User: The target is a CBS domain-containing protein from Actinomycetes, possibly just one domain of it: MSAAAPTVAEVMLRRPTRHTADITVGAARAALEESPKFHLLLLVHDGVLVGTLDDGDLAAHADEASPARDLASRDGRTVGPAAPADPVRQDMRTTGIRRLAVVDEGMRLLGLLCLTASGSGFCTDDGVDEMRRARRSD

The starting binder is this nanobody: QVQLQESGGGLVQAGGSLRLSCAASGSIIQYYPVTWYRQAPGKQREWVATMKYGEPNKYASSVEGRFTLSRDNAKNTVYLQMNSLKPEDTAVYYCNLELFLRNYWGQGTQVTVSS

Computed backbone of the complex, before any changes:
């Protein structure tokens, strides 16, 4: 790979929204309803990713008071920071996965890899901040 | 399109060796879990070995010490070196790539170990 080809670490969002690992099914469903349909919930305990959830996971039959982590994928939506970004982008497009948690070998959460709507690039911290401002007064 | 192709199976005498290959296209597989499974006639598919980025290779107890995973990143290929083969290793061997939440399978390659 040439020196111009970025890694996942170089293109990831560094401050993704996180949720407590204790989140209930009901609270997780509510969090996804507040956001666009392709959001990924990151369940974190002491900096370590415990699991990820999307609306497909939460569609399963479960008591709303039960732990959402029981429905979560532990590492099915993760990628390492050293992986080359463009091949990973292509794999995300092929599979239809638009967000990946970026984790080290100890599952410590490092960031979030987020595909743009077109899939031709990755969301940037600046672009995400602009979208948040456009959606609400803050 | 992600595709996997197993090769390297065949007929071998007990005590012999074979090297299976799992060649991939459409994805750079070195960054994702690659697992070998096998299925003997009339039996359930069983886990054989897993190569996962950044972790030591893992093996089923029935093959540990005899089978070795390796890879050639330039060829986008994972290998299963099978030594000291026994008749009970006779099976169709399948390669699986876990790409995020999707599993891709090859068509399988037959290994037959004669006594």
């Amino acid at each position: 790979m040439s020196a111009a080809a970025p890694t996942v670490a170089e293109v990831m969002l560094r401050r993704p929204t996180r949720h407590t690992a204790d989140i209930t099914v009901g609270a997780a469903r509510a969090a996804l309803e507040e956001s666009p349909k392709f959001h990924l919930l990151l369940l974190v305990h002491d900096g370590v990713l415990v699991g990820t959830l999307d609306d497909g996971d939460l569609a399963a039959h479960a008591d709303e008071a039960s732990p959402a982590r029981d429905l979560a994928s532990r590492d099915g939506r993760t990628v390492g920071p050293a992986a080359p970004a463009d091949p990973v982008r292509q794999d995300m497009r092929t599979t239809g996965i638009r967000r990946l948690a970026v984790v080290d070998e100890g599952m410590r959460l490092l960031g979030l890899l987020c595909l743009t709507a077109s899939g031709s690039g990755f969301c940037t911290d600046d672009g995400v901040d602009e979208m948040r401002r456009a959606r609400r007064s803050d | 399109q992600v595709q996997l192709q197993e090769s390297g199976g065949g007929l071998v005498q007990a005590g012999g060796s074979l090297r299976l290959s799992c060649a991939a296209s459409g994805s750079i597989i070195q960054y994702y879990p690659v697992t070998w499974y096998r299925q003997a006639p009339g039996k359930q598919r069983e886990w054989v070995a897993t190569m996962k980025y950044g972790e030591p290779n893992k093996y089923a107890s029935s093959v540990e010490g005899r089978f070795t995973l390796s890879r050639d990143n330039a060829k986008n290929t994972v290998y299963l070196q099978m030594n000291s083969l026994k008749p009970e290793d006779t099976a169709v061997y399948y390669c699986n790539l876990e790409l995020f939440l999707r599993n891709y399978w090859g068509q399988g390659t037959q290994v037959t170990v004669s006594s």

Where do they meet?

Model: Counting sequentially along each chain, the nanobody's CDR1 lies against target A83 and P84 and a helix bearing P87 and D91. CDR3 covers target D91, M92 and T95 on that helix, L100 on a strand, and loop residues G76, R77 and I97. In CDR2, binder K52 pairs with target D75. Every structure and binding effect discussed here is a computational prediction, not a measurement.

User: With that design as the baseline, does the S27Q/L99I mutant show enhanced affinity?

Model: No, predicted affinity is diminished. Binder S27 in CDR1 hydrogen-bonds to target D91, and L99 in CDR3 rests against target D91 and T95. The mutant cannot be placed reliably. Glutamine's length or isoleucine's branching may disturb the fit along the helix, but either swap could be responsible.

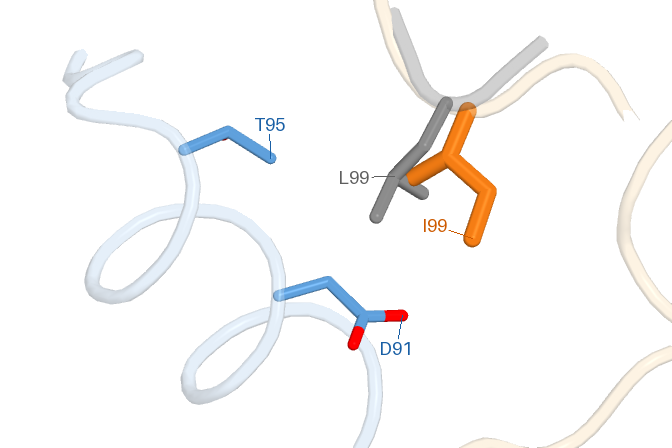
L99I beside target D91 and T95, with the old side chain gray, the new one orange and target residues blue. These views use one predicted model apiece and draw its polar contacts as dashes; the text follows the consensus of the predictions, so the two can differ.

User: Is F100S/R102Q predicted to be the better binder?

Model: No, predicted worse, with no dependable pose. Both positions are in CDR3. Binder F100 nestles among target D91, M92, T95, I97 and L100, while R102 touches target T95 and hydrogen-bonds to its backbone. Small, polar serine seems a poor substitute in such a largely nonpolar patch, though the two swaps cannot be separated.

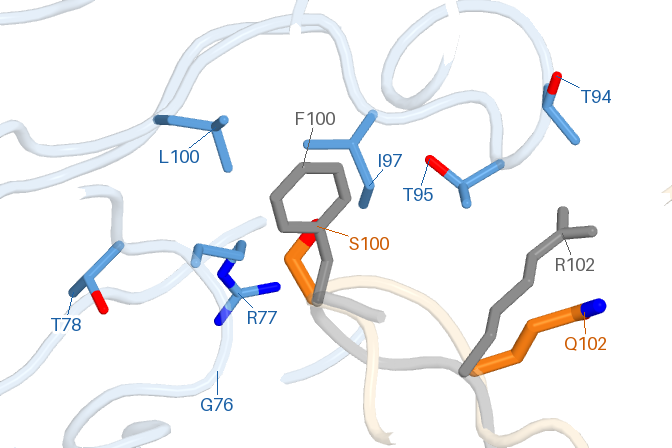
F100S/R102Q overlaid on the earlier pose, near target G76, R77, T95, I97 and L100.

User: Does S27T/F100Y push affinity up or down?

Model: Down, in the prediction, and the pose is uncertain. Threonine keeps the hydroxyl that binder S27 offers target D91 but adds a methyl group. Tyrosine keeps the ring of binder F100 but adds a hydroxyl, which may be awkward to bury near target M92 and L100. Neither can be blamed alone.

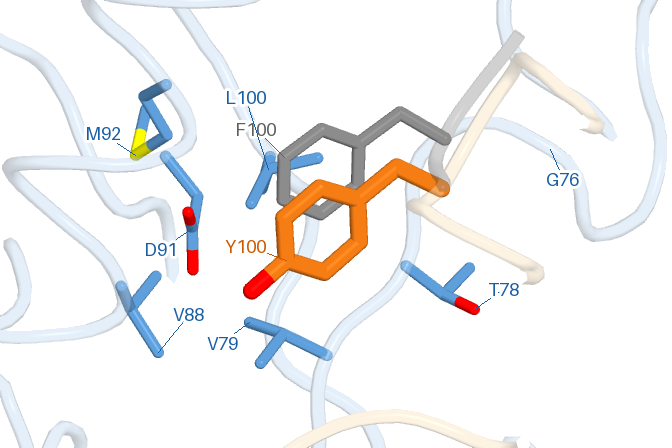
F100Y among target V88, D91, M92 and L100.

User: Does I28H improve on the baseline's affinity?

Model: No, predicted affinity is comparable, so the baseline stays. In CDR1, I28 touches only target P87. Histidine also reaches target Q90 and D91, bonding to D91 through both side chain and backbone. Binder Y53 and L101 gain contacts too, but binder S27 and L99 lose theirs with target D91, and R102 no longer rests against target T95. The gains and losses appear to cancel.

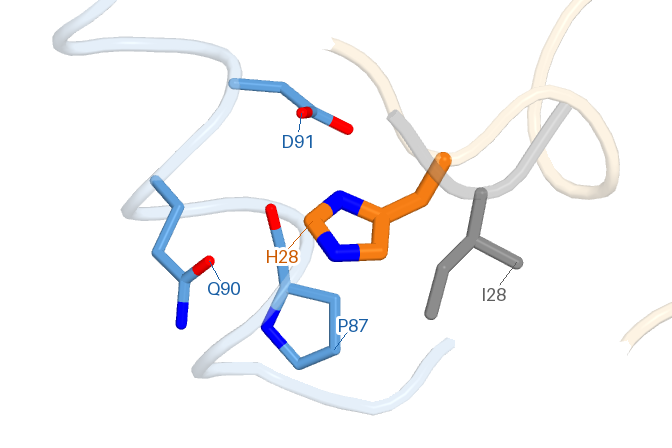
I28H beside target P87, Q90 and D91.

User: Would E55R make a better binder?

Model: Yes, predicted better, and it becomes the baseline. Binder E55 in CDR2 has no lasting contact, whereas arginine lies against target M107. Reversing the charge may also suit the nearby acidic target residues D75 and E105, although R55 shows no salt bridge to either.

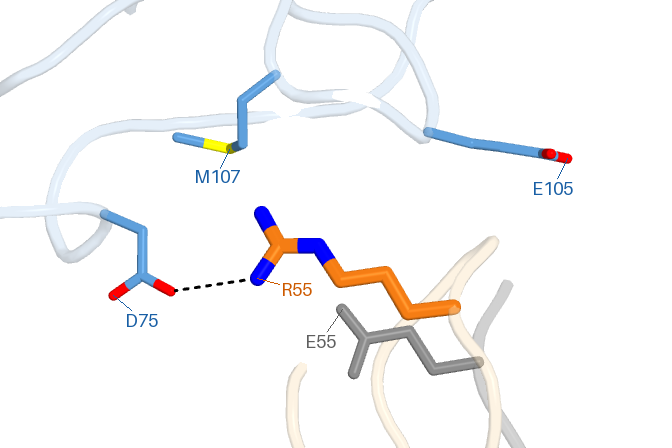
E55R near target D75, E105 and M107.

User: Which way does L101V move affinity?

Model: Sharply down, by the prediction. In the baseline, binder L101 in CDR3 leans on target G76, R77 and I97, but the mutant has no trustworthy placement. Valine is also hydrophobic, yet it branches right beside the backbone, which may crowd the target loop or restrict the shape of CDR3.

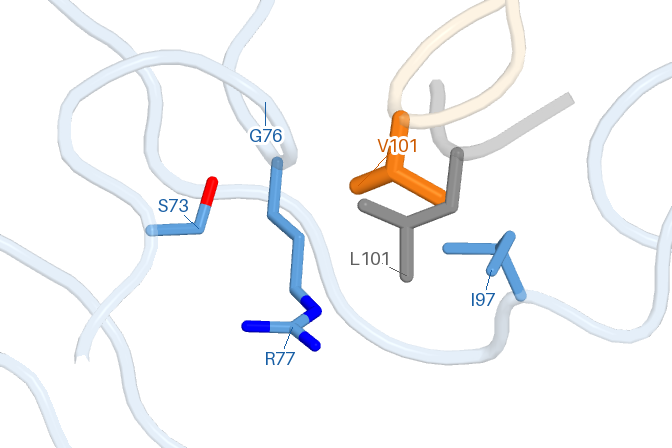
L101V near target G76, R77 and I97.

User: Is affinity enhanced with Y31L/K52S?

Model: No, it is predicted to be greatly diminished. Binder Y31 in CDR1 covers target A83 and P84, and K52 forms the salt bridge with target D75. The mutant gives up both the ring and the positive charge, and no convincing pose emerges. How much each swap costs is unresolved.

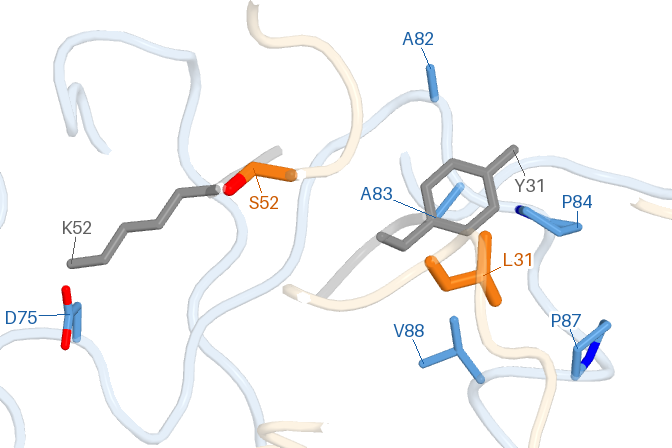
Y31L/K52S with target D75, A83, P84 and P87.

User: Is L101G expected to bind better than the baseline?

Model: No, predicted worse. Leucine's contacts with target G76, R77 and I97 give way to glycine's faint brush with D75, G76 and T78. Binder F100 gains a backbone hydrogen bond with target R77 and touches V88, while binder Y31 reaches target P87. However, the bond from binder S27 to target D91 and the bridge from binder K52 to target D75 both vanish. Those losses apparently outweigh the gains, even with binder E98 no longer close to the like charge of target D75.

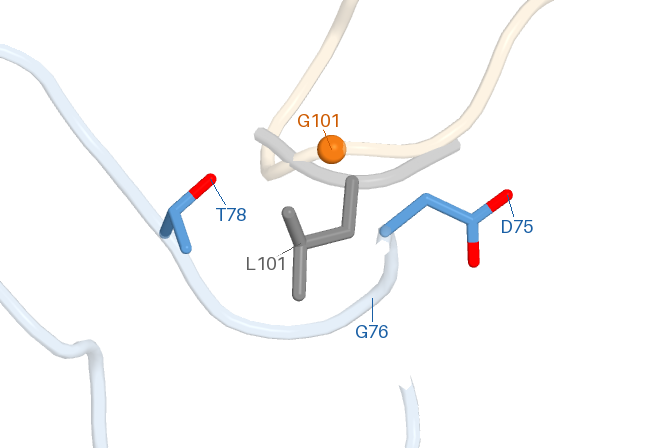
L101G near target D75, G76 and T78, with the old binder overlaid on the new pose.

User: What is your view of P33T: affinity up or down?

Model: Predicted far down, with no reliable pose. Binder P33 in CDR1 has no steady contact with the target, so contacts don't explain this. Its rigid ring may help hold the loop in shape.

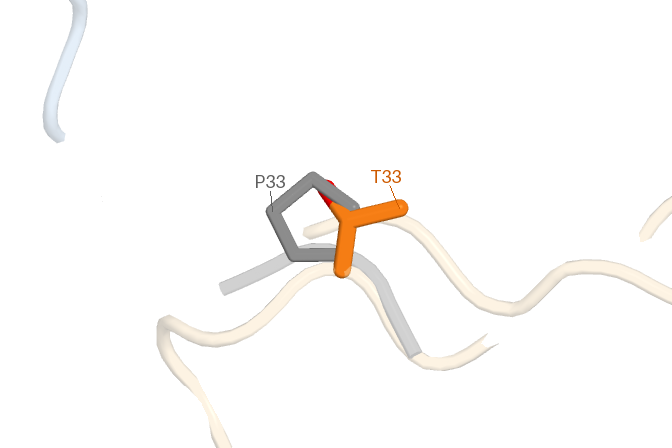
P33T overlaid on the earlier pose, with no target residue close enough to draw.

User: Does the I28H/L101G mutant show enhanced affinity?

Model: Yes, predicted affinity is enhanced, and both swaps join E55R in the baseline. The pose shifts. Where I28 meets only target P87, H28 touches P87, Q90 and D91 and hydrogen-bonds to the last two, also reaching D91 with its backbone. G101 trades leucine's packing for a light touch on target D75, G76 and T78. Binder K52 switches its salt bridge from target D75 to E105, and binder E98 is no longer close to D75. Binder Y31 gains target P87 and binder Y32 gains target V88, while binder S27 loses its bond to D91.

L101G alone is unfavorable on the same baseline, so histidine makes the difference in glycine's company. It plausibly replaces the grip on the helix that S27 gives up.

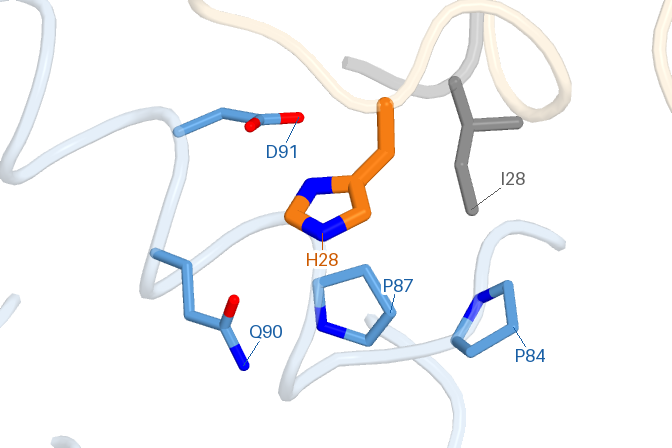
I28H beside target P84, P87, Q90 and D91.

User: Is R102L the better binder here?

Model: No, predicted comparable, so arginine stays. In this baseline, binder R102 only grazes target D75, while leucine settles against target G76. Exchanging a marginal contact with an acid for a small nonpolar one seems an even trade.

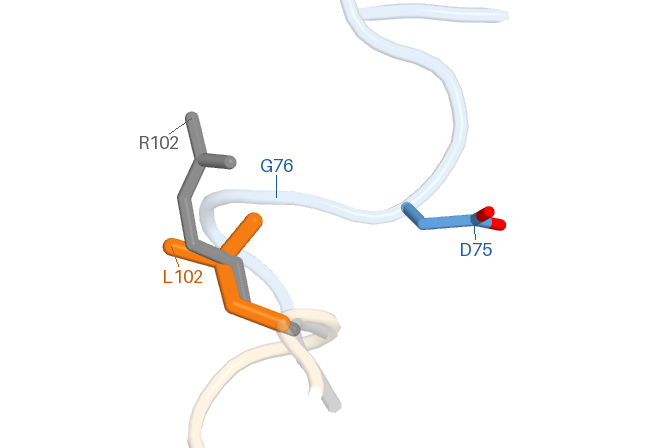
R102L beside target D75 and G76.

User: Does Y31A raise or lower affinity?

Model: It raises predicted affinity and is carried into the baseline. Binder Y31 spans target A83, P84 and P87, whereas alanine touches only P84. Binder Y53 loses target A82 and A83, and binder F100 loses target V79 but gains a backbone hydrogen bond with G76. Removing the bulky ring may let CDR3 sit better against the target loop, despite the lost packing.

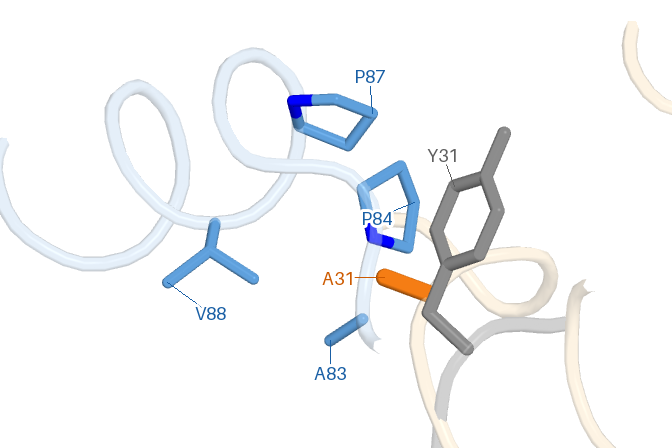
Y31A near target A83, P84, P87 and V88.

User: Does H28P show stronger binding than that baseline?

Model: No, predicted binding is much weaker, and the mutant cannot be positioned with confidence. Binder H28 lies along target P87, Q90 and D91, hydrogen-bonding to Q90 and D91. Proline has neither a polar side chain nor a backbone NH to donate, so it probably forfeits those bonds and may also bend CDR1.

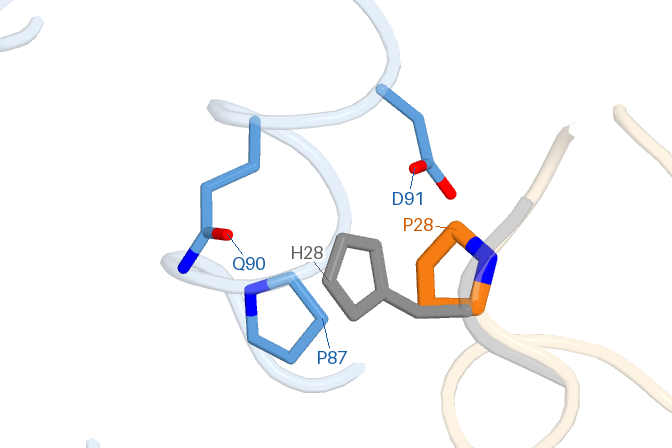
H28P overlaid on the earlier pose, beside target P87, Q90 and D91.

User: Is S27P/Y32F predicted to be better?

Model: No, predicted worse. Binder position 27 only skims target D91, whether serine or proline. Binder Y32, also in CDR1, touches target V88 and D91 and hydrogen-bonds to D91, while phenylalanine keeps only V88. The missing hydroxyl is the likelier cause, but an effect of proline on the loop cannot be excluded.

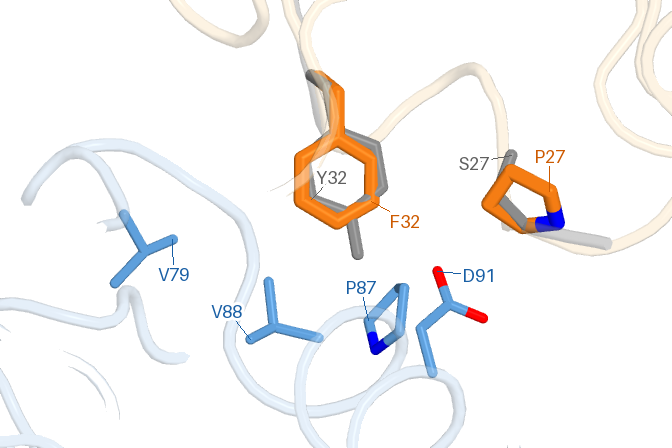
S27P/Y32F near target P87, V88 and D91.

User: Does F100N send affinity up or down?

Model: Steeply down, as predicted. Binder F100 makes backbone hydrogen bonds with target G76, R77 and T78 and fits against G76, D91, M92, I97 and L100. Asparagine keeps the bonds to G76 and R77, and binder G101 picks up one to T78, but packing shrinks to target G76 and L100. Binder R102 also loses the salt bridge it has with target D75 in this baseline. Backbone pairing apparently cannot make up for the hydrophobic ring.

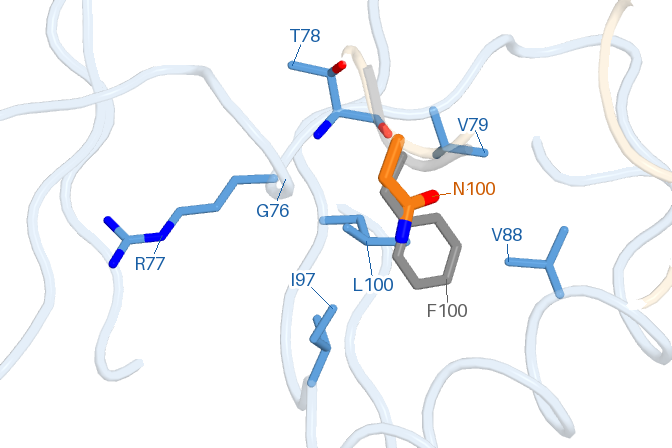
F100N among target G76, R77, T78, I97 and L100.

User: Which design comes out best overall?

Model: The one carrying I28H/Y31A/E55R/L101G, predicted to bind far better than the start and with a confidently modelled interface: QVQLQESGGGLVQAGGSLRLSCAASGSHIQAYPVTWYRQAPGKQREWVATMKYGRPNKYASSVEGRFTLSRDNAKNTVYLQMNSLKPEDTAVYYCNLELFGRNYWGQGTQVTVSS

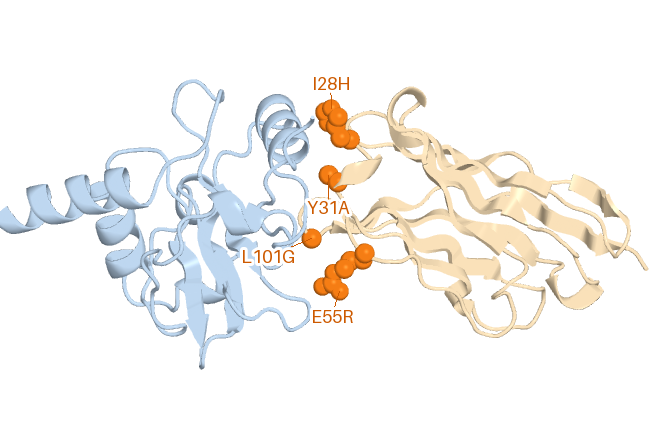
The whole final complex, with the target pale blue, the binder pale orange and side chains that differ from the start as orange spheres.

User: So what does this target want from a binder?

Model: The predictions favor two anchors. One is phenylalanine at binder position 100, with its ring against target M92, I97 and L100 and its backbone paired with target G76 through T78. The other is hydrogen bonding to the helix, from binder H28 to target Q90 and D91 and from binder Y32 to D91.

Around them, the predictions favor small alanine at binder position 31 beside target P84, and glycine at 101 when histidine occupies 28. Binder K52 supplies a positive charge for target E105, and arginine is preferred to glutamate at 55, although it has no steady contact in the final model. Binder R102 pairs with target D75, but leucine does about as well there on an earlier baseline.

They argue against proline at binder position 28, valine at 101, threonine in place of P33 and polar replacements for F100, most clearly asparagine. Dropping the Y32 hydroxyl or the K52 charge also looks risky, though each is seen only alongside another swap.